A nanobody against ribonuclease P protein subunit p14

The surface this nanobody covers is a mostly helical patch, bordered by a strand and some loops, on ribonuclease P protein subunit p14 from Gadoidei. Every structure and binding effect described here is a computed prediction, and nothing has been measured.

Target sequence: MQPAIFERVVVKNSPVYQYMKVSLVLEHVQTKLTAVELKHLITTGLKSLYGEVGAAFPFDLLTFEEDTLTAVLRVYSRGLVRLWSSLTLLGFFQQQRCAFRVLQVSPYLLSLTGNSRDLTLD

Starting nanobody: QVQLQESGGGLVQAGGSLRLSCAASGSISSIAGMGWYRQAPGKQRELVAVINSRGELQADSVKGRFTISRDNAKNTVYLQMDSLRPEDTAVYYCNAVGAGPGGKDYWGQGTQVTVSS

Computed backbone of the complex, before any changes:
Amino acid sequence: MQPAIFERVVVKNSPVYQYMKVSLVLEHVQTKLTAVELKHLITTGLKSLYGEVGAAFPFDLLTFEEDTLTAVLRVYSRGLVRLWSSLTLLGFFQQQRCAFRVLQVSPYLLSLTGNSRDLTLD
Amino acid sequence: QVQLQESGGGLVQAGGSLRLSCAASGSISSIAGMGWYRQAPGKQRELVAVINSRGELQADSVKGRFTISRDNAKNTVYLQMDSLRPEDTAVYYCNAVGAGPGGKDYWGQGTQVTVSS
């Protein structure tokens, strides 16, 4: 009786995550940047790549160290090339030059630090 | 609008080498980045390497052994796989990310790599 249901069976809708450790390098090294501003900058990069669909692209900012401008992001595994490409193609923050450096990518959060004590999960 | 054609998979002995190719055709000027993923039986699909006009990155599990590169004249991305181990056995998928409004992901069909001990 259920031919339409088998067409809609997406057996694996569960997210498969990967974690990305990044740092932001700014032309003006004394510029301060909050976690909210960092997330907005990343979203701006996604929007630049994808237009308005990019504004809704899901990722999580898990940690942000303001002194080093270092962050850990969580993203669906299938979307990692999108996020990486958006980050690496970003060139400006508030009219100054910037660059993201992607330091590590892992399916396991603990692998990113070498020290499990340095990360905080939501 | 973009088609990805993978090649170069197969069976190889541990310690050996293999080069995967992913040729892109169609609306390729819209491609903002490309990468390789892999999925072994019973494991998560994981990123292996990415490349775009600004650089490349290999995942930690393959650093020092795998190299991603691009031939712009052929619109082809390569994954050079050296010092292969049995745990590298997986289906390898090429991925491309399209730029622009409503940007799209494109995926190859996958190519099997099997590393025997």

Residues are numbered sequentially along each chain, without an antibody scheme. The binder's CDR2 loop lies over target Trp84 and Thr88, CDR1 meets target Leu49, and CDR3 runs past target Leu49, Tyr50 and Arg82. Each mutant carries swaps in the binder and is compared with the current lead, the best design so far, from which it is made.

Val50→Met changes a CDR2 residue that rests on target Val81 and Trp84. The result is a predicted gain, and this mutant becomes the current lead. Methionine keeps both partners while the pose shifts: binder Leu57 reaches target Leu80, and binder Tyr37 leaves target Ser77 and Arg78. The longer, flexible side chain may suit this nonpolar patch better, though the shift makes the cause hard to isolate.

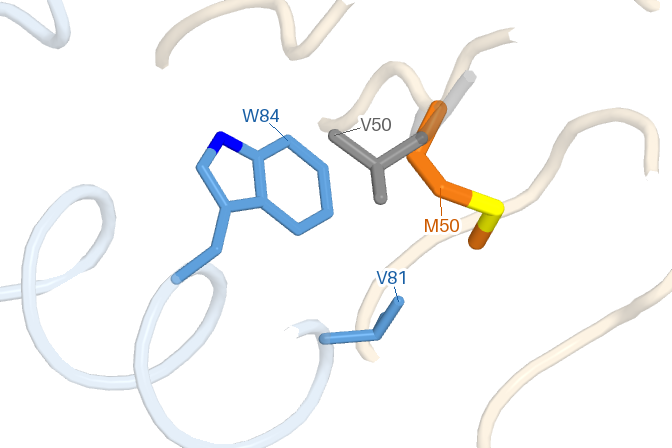
Val50→Met beside target Val81 and Trp84, with the old side chain gray, the new one orange and target residues blue. Each close-up shows one of several predicted models, with close polar atoms joined by dashes; the text follows the consensus of the predictions, so the two can differ.

Arg54→Thr + Asp105→Asn replaces a CDR2 arginine lying against target Thr88 and Leu89, and a CDR3 aspartate that forms a salt bridge with target Arg82. The mutant scores far below the current lead. It cannot be placed reliably on the target, so the loss cannot be traced to either swap or to a particular contact.

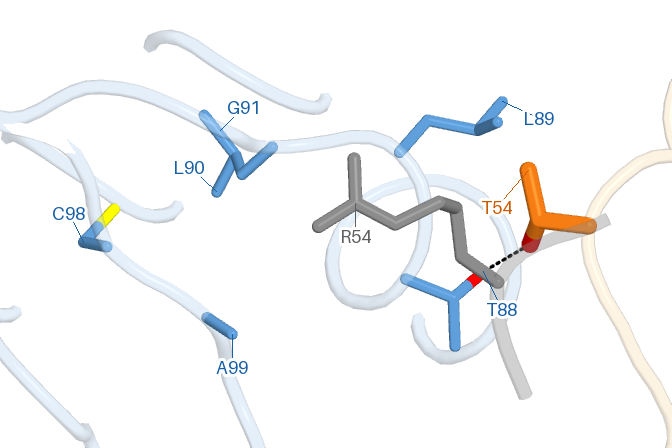
Arg54→Thr with nearby target residues, including Thr88, Leu89 and Leu90.

Leu57→Glu alters a CDR2 side chain that touches target Leu80, Trp84 and Val105. It is predicted to destabilize the complex severely. No dependable binding arrangement emerges, probably because a carboxylate among these largely nonpolar groups would shed water without finding a charged partner.

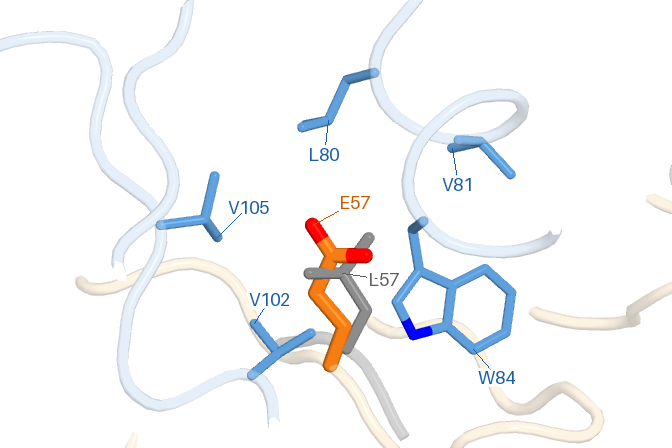
Leu57→Glu, laid onto the earlier design's pose, near target Leu80, Trp84 and Val105.

In Gln58→Phe + Gly100→Ile, the CDR2 glutamine only grazes target Val105, while the CDR3 glycine hydrogen-bonds to target Leu49, backbone to backbone. The calculation strongly disfavors the pair and finds no convincing pose. A branched isoleucine could crowd that close backbone approach, but the phenylalanine may also contribute.

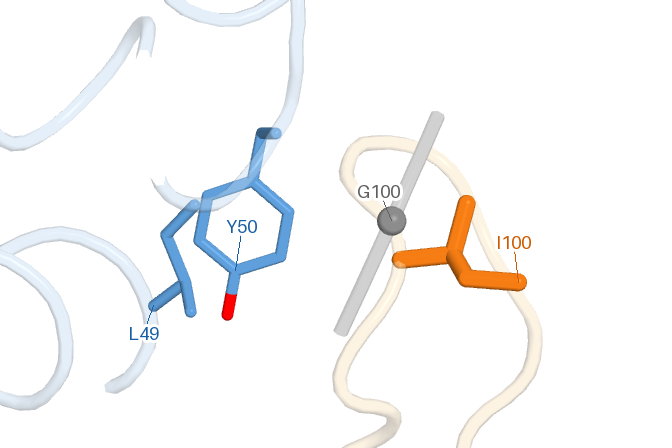
Gly100→Ile, laid onto the earlier design's pose, beside target Leu49 and Tyr50.

Asn52→Val + Gln58→Asn falls within CDR2. Asn52 sits against target Trp84 and Leu89 and hydrogen-bonds to Thr88, whereas Gln58 just brushes target Val105. A large predicted loss follows, with the binder's position left uncertain. Valine's side chain cannot make the hydrogen bond, a plausible cause that this double swap does not isolate.

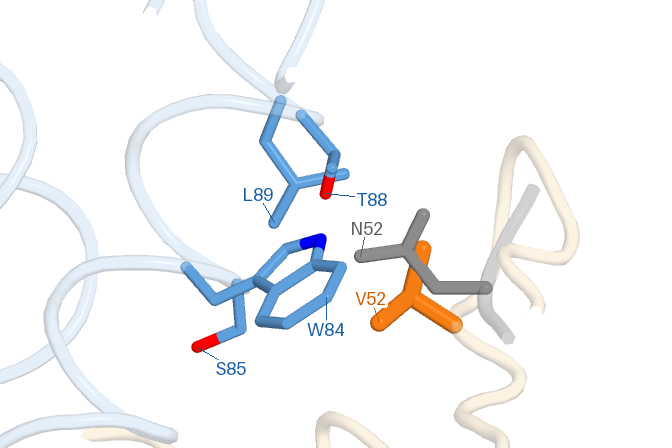
Asn52→Val among target Trp84, Ser85, Thr88 and Leu89.

Gly100→Ala adds a methyl group where the CDR3 backbone bonds to that of target Leu49. This mutant scores below the current lead. The hydrogen bond disappears, alanine makes only glancing contact with Leu49, and binder Ala99 no longer rests on it. Glycine probably allows a backbone shape or closeness that a side chain hinders.

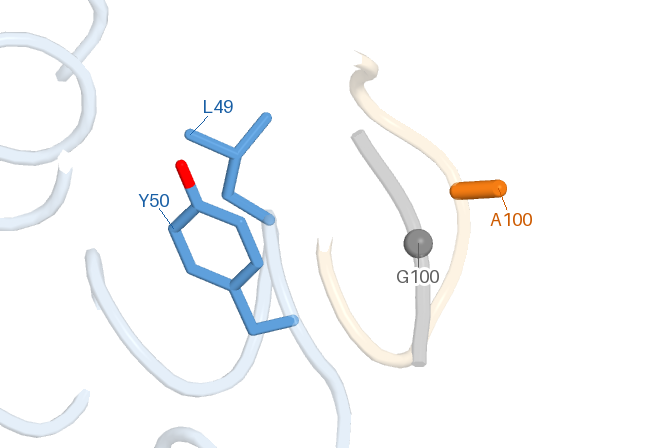
Gly100→Ala next to target Leu49 and Tyr50.

Ala32→Gly removes the methyl group of a CDR1 residue that leans on target Leu49. The swap is predicted to be highly damaging, and no trustworthy pose remains. Losing a small nonpolar contact and making the loop more flexible could both play a part.

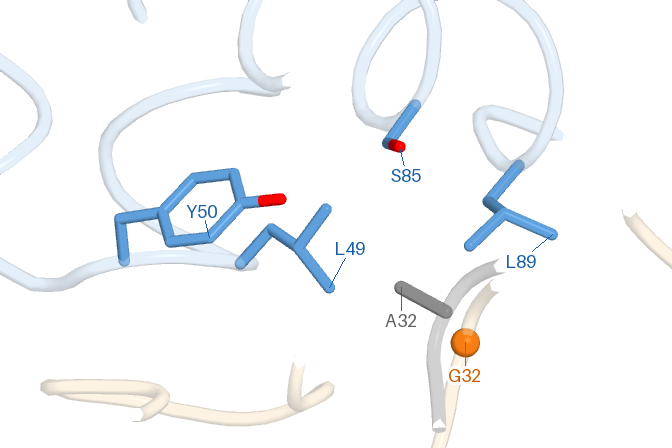
Ala32→Gly with target Leu49, Tyr50, Ser85 and Leu89.

Gly33→Val + Gly55→Ala adds side chains in CDR1 and CDR2, where both glycines only skim target Trp84. The pair is predicted to stabilize the complex, and both swaps join Met50 in the current lead. Val33 fits against target Val81, Trp84 and Ser85, and Ala55 against Trp84 and Thr88. Binder Val97 gains contact with target Tyr50, and the backbone of binder Gly102 bonds to target Tyr50 and Arg82, while binder Leu57, Val97 and Ala99 leave target Leu80, Val81 and Leu49, respectively. Filling space around the tryptophan likely helps, though neither swap can be credited alone.

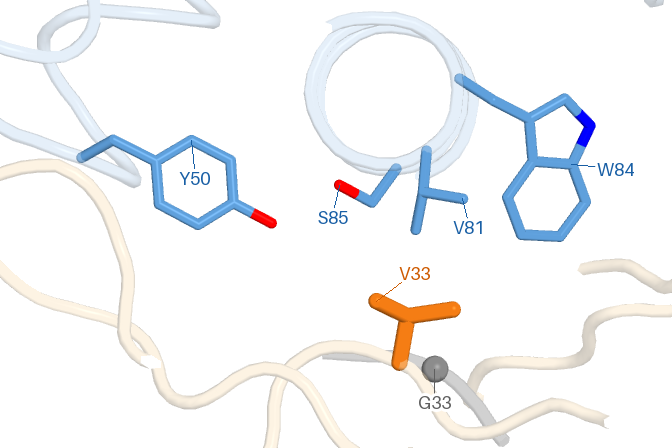
Gly33→Val with target Tyr50, Val81, Trp84 and Ser85.

Arg54→Glu reverses the charge of a CDR2 residue that lies against target Leu89. The swap is predicted to be tolerated, with essentially no change, and is not kept. Glutamate touches the same leucine, suggesting that this contact relies on the side chain's hydrocarbon stem more than on its charge.

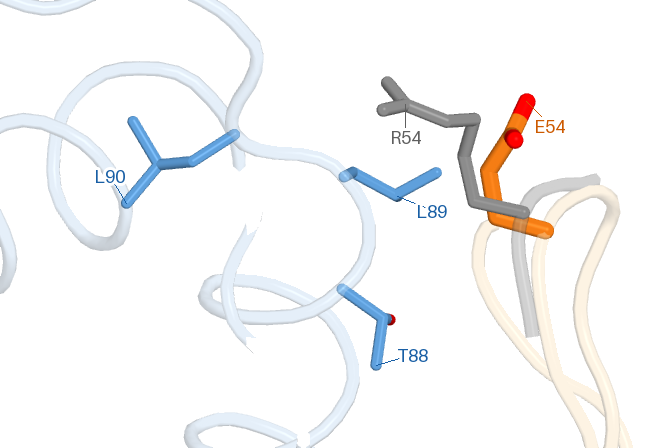
Arg54→Glu near target Thr88, Leu89 and Leu90.

Leu57→Met changes the CDR2 leucine that now contacts target Trp84, Val102 and Val105. The calculation favors it, so Met57 enters the current lead. Methionine stays on Trp84 and Val105 but gives up Val102, so the contacts alone do not explain the gain. An unbranched nonpolar chain may settle here with less strain.

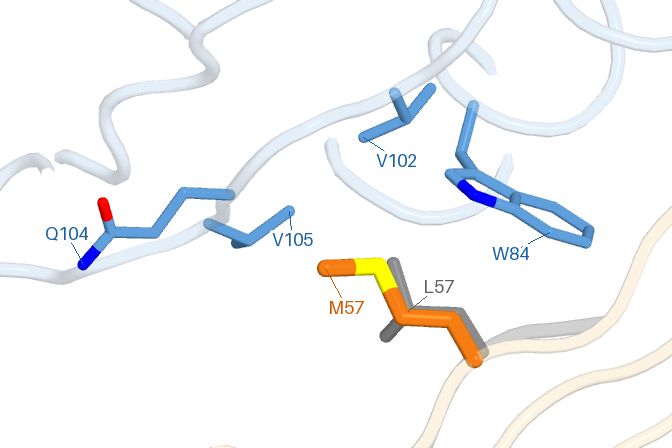
Leu57→Met beside target Trp84, Val102, Gln104 and Val105.

Gly103→Ser puts a hydroxyl on a CDR3 residue in faint contact with target Tyr50 and Arg82. The outcome is a predicted loss. Serine presses on Tyr50 and hydrogen-bonds to Arg82, but binder Gly102 loses its backbone hydrogen bonds to both. The new interactions seem to be worth less than those they displace.

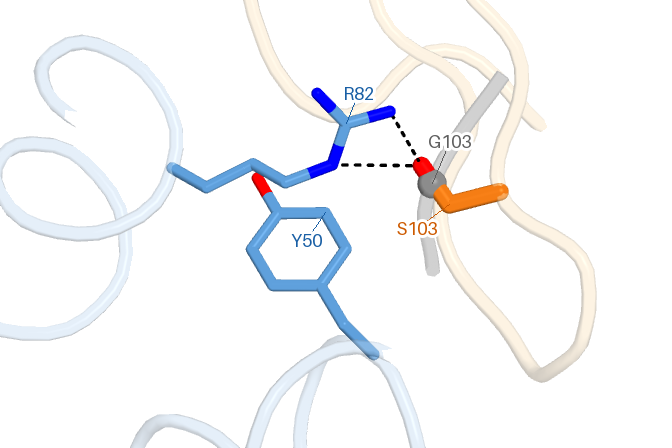
Gly103→Ser with target Tyr50 and Arg82.

Met57→Phe brings an aromatic ring to the CDR2 site resting on target Trp84 and Val105. It scores below the current lead. The ring keeps those partners and adds target Val102, yet binder Asn52 leaves target Leu89 and the framework contacts rearrange, with binder Gln44 losing its hydrogen bond to target Ser14. The rigid ring may fit only by nudging the rest of the binder aside.

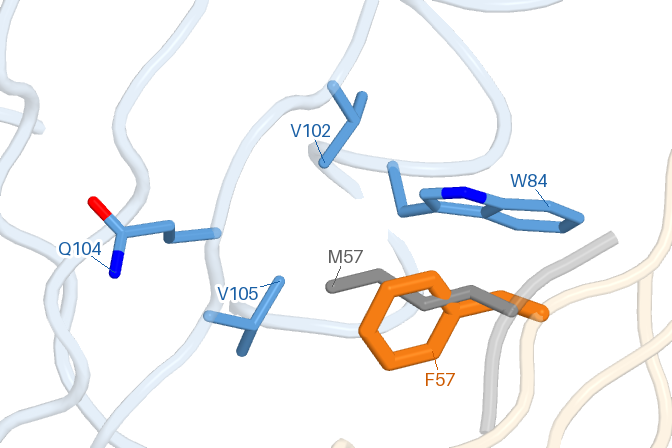
Met57→Phe beside target Trp84, Val102, Gln104 and Val105.

Asp105→Thr removes the CDR3 charge that pairs with target Arg82. The mutant scores about level with the current lead, which retains aspartate. Threonine hydrogen-bonds to Arg82, as does the backbone of binder Gly103, so neutral polar contacts can apparently stand in for the salt bridge.

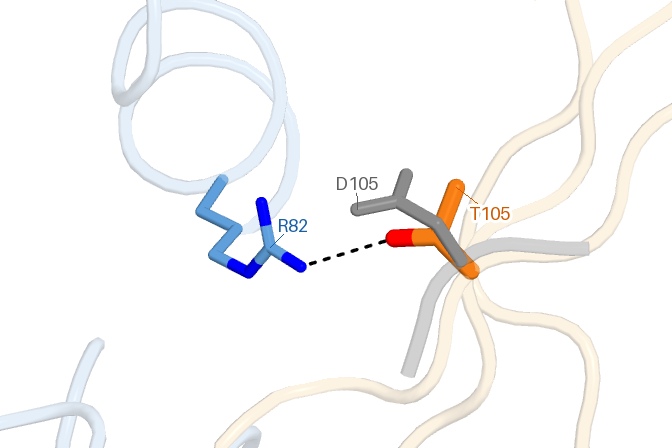
Asp105→Thr next to target Arg82.

Ala32→Lys + Asn52→Asp introduces charges in CDR1 and CDR2. The alanine touches target Leu49 and Tyr50, and the asparagine contacts target Trp84 and Leu89 while bonding to Thr88. Together the swaps are predicted to destabilize the complex greatly, and the pose is unresolved. Lysine's bulk or the burial of either charge could be responsible.

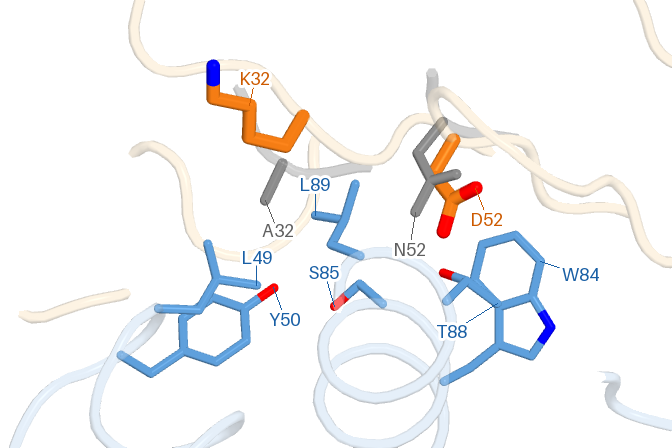
Ala32→Lys + Asn52→Asp, laid onto the earlier design's pose, near target Leu49, Tyr50, Trp84 and Thr88.

Lys104→Pro restricts the CDR3 backbone at a residue that scarcely reaches target Arg82. The predicted effect is neutral, and the current lead stands. Proline is just as peripheral, and a backbone hydrogen bond to Arg82 passes from binder Gly102 to Gly103, perhaps an even trade.

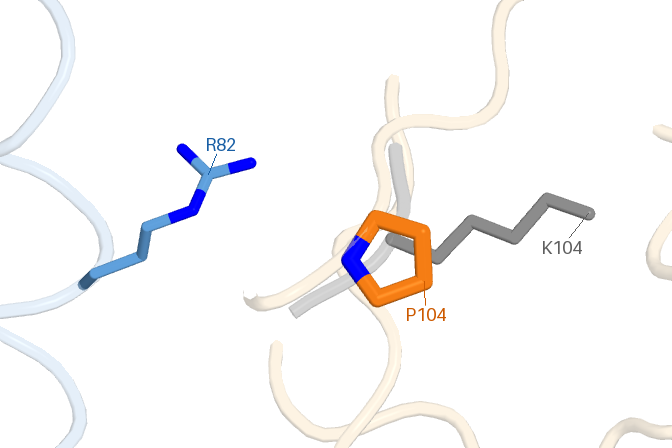
Lys104→Pro near target Arg82.

Val97→Trp enlarges a CDR3 side chain set against target Tyr50 and Arg82. This brings a large predicted loss, with no reliable placement of the binder. The indole ring is probably too big for the space that valine occupies.

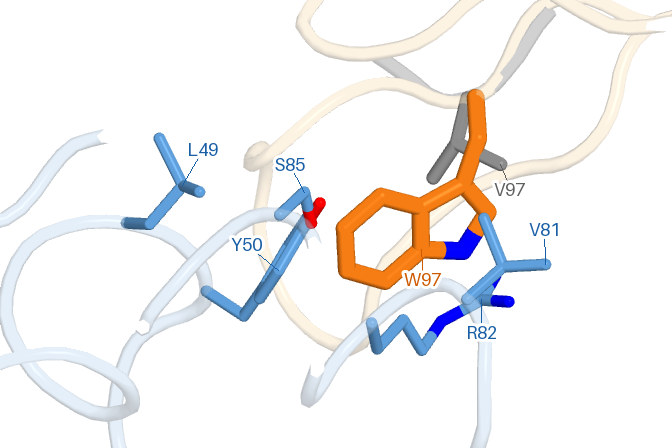
Val97→Trp, laid onto the earlier design's pose, near target Tyr50, Val81 and Arg82.

Asn52→Gln + Glu56→Ile lengthens the CDR2 amide that bonds to target Thr88 and touches Trp84 and Leu89, and replaces a glutamate at the fringe of Trp84. The mutant is strongly disfavored by the calculation. Gln52 contacts target Trp84, Ser85, Thr88 and Leu89 but lacks the hydrogen bond, while Ile56 stays marginal. Binder Gln44 also loses its bond to target Ser14, among other shifts. The longer amide may overshoot Thr88, although an effect of Ile56 cannot be excluded.

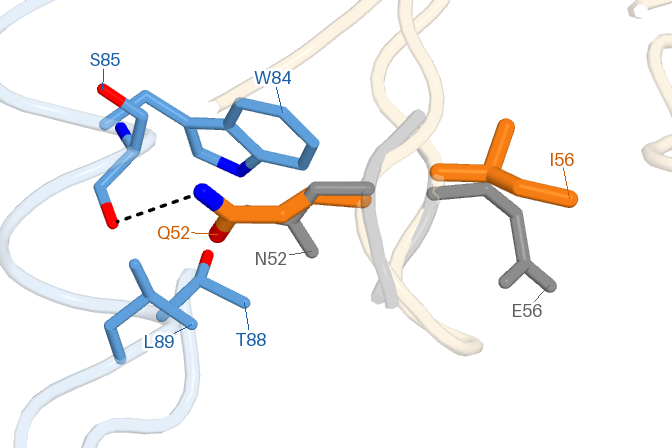
Asn52→Gln + Glu56→Ile with target Trp84, Ser85, Thr88 and Leu89.

Gly102→Glu changes a CDR3 residue whose backbone hydrogen-bonds to target Tyr50 and Arg82. The swap is predicted to be damaging. Glutamate makes no lasting contact with the target, despite the opposite charge on Arg82, and binder Arg54 comes off target Thr88. The loop likely needs glycine here to present its backbone.

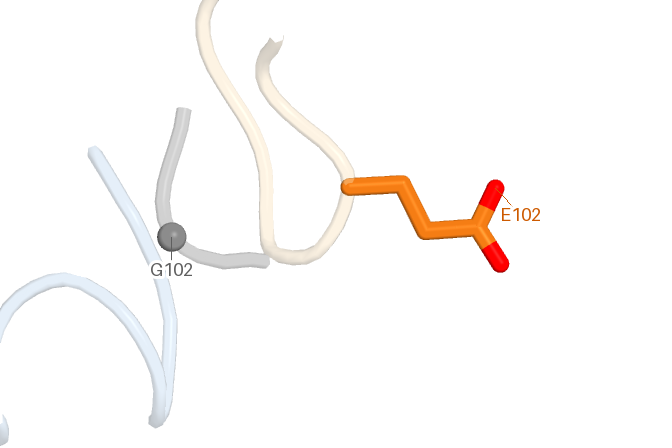
Gly102→Glu, with the old binder laid onto the new pose and no target residue near enough to draw.

Asn52→Phe puts a ring in place of the CDR2 amide that lies on target Trp84 and Leu89 and bonds to Thr88. The mutant scores far below the current lead and has no well-defined pose. This single swap shows that the position matters by itself in the predictions. Together with the valine, aspartate and glutamine mutants, it suggests a need for a short, neutral hydrogen-bonding group.

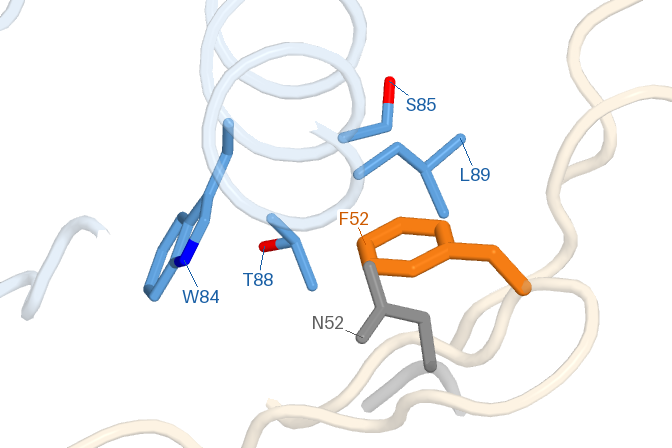
Asn52→Phe among target Trp84, Ser85, Thr88 and Leu89.

The best design overall carries Gly33→Val + Val50→Met + Gly55→Ala + Leu57→Met. It scores far above the starting nanobody, and its interface is predicted with confidence.

Final nanobody: QVQLQESGGGLVQAGGSLRLSCAASGSISSIAVMGWYRQAPGKQRELVAMINSRAEMQADSVKGRFTISRDNAKNTVYLQMDSLRPEDTAVYYCNAVGAGPGGKDYWGQGTQVTVSS

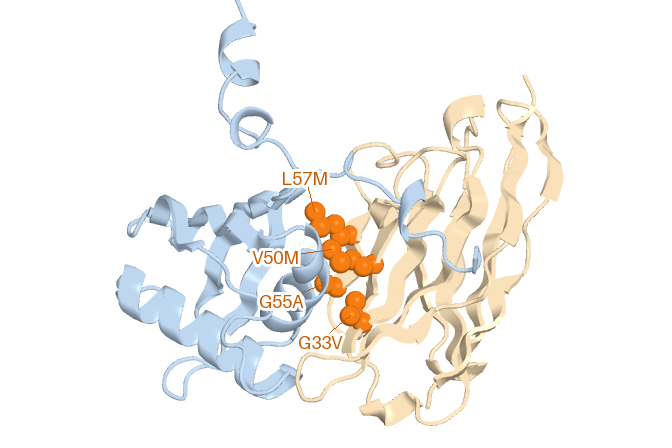
The whole final complex, with the target pale blue, the binder pale orange and the side chains that differ from the start as orange spheres.

The predictions favor a binder that surrounds target Trp84 and its neighbors Val81, Thr88 and Val105 with small or flexible nonpolar side chains. In the binder, that means methionine at 50 and 57, plus valine at 33 and alanine at 55, which are tested only together. Position 57 fares worse with an aromatic ring and far worse with a negative charge. Within this patch, binder Asn52 is best kept, with its hydrogen bond to target Thr88.

Around target Leu49, Tyr50 and Arg82, the calculation favors compact binder residues: alanine at 32, valine at 97, and glycine at 100, 102 and 103, which appear to let CDR3 bond through its backbone. The changes to avoid are stripping the methyl from 32, placing a bulky ring at 97 and giving those glycines side chains. Binder positions 54, 104 and 105 each tolerate the single swap tried, with 105 remaining a polar partner for target Arg82. That latitude has limits, since Arg54→Thr + Asp105→Asn is predicted to be highly damaging.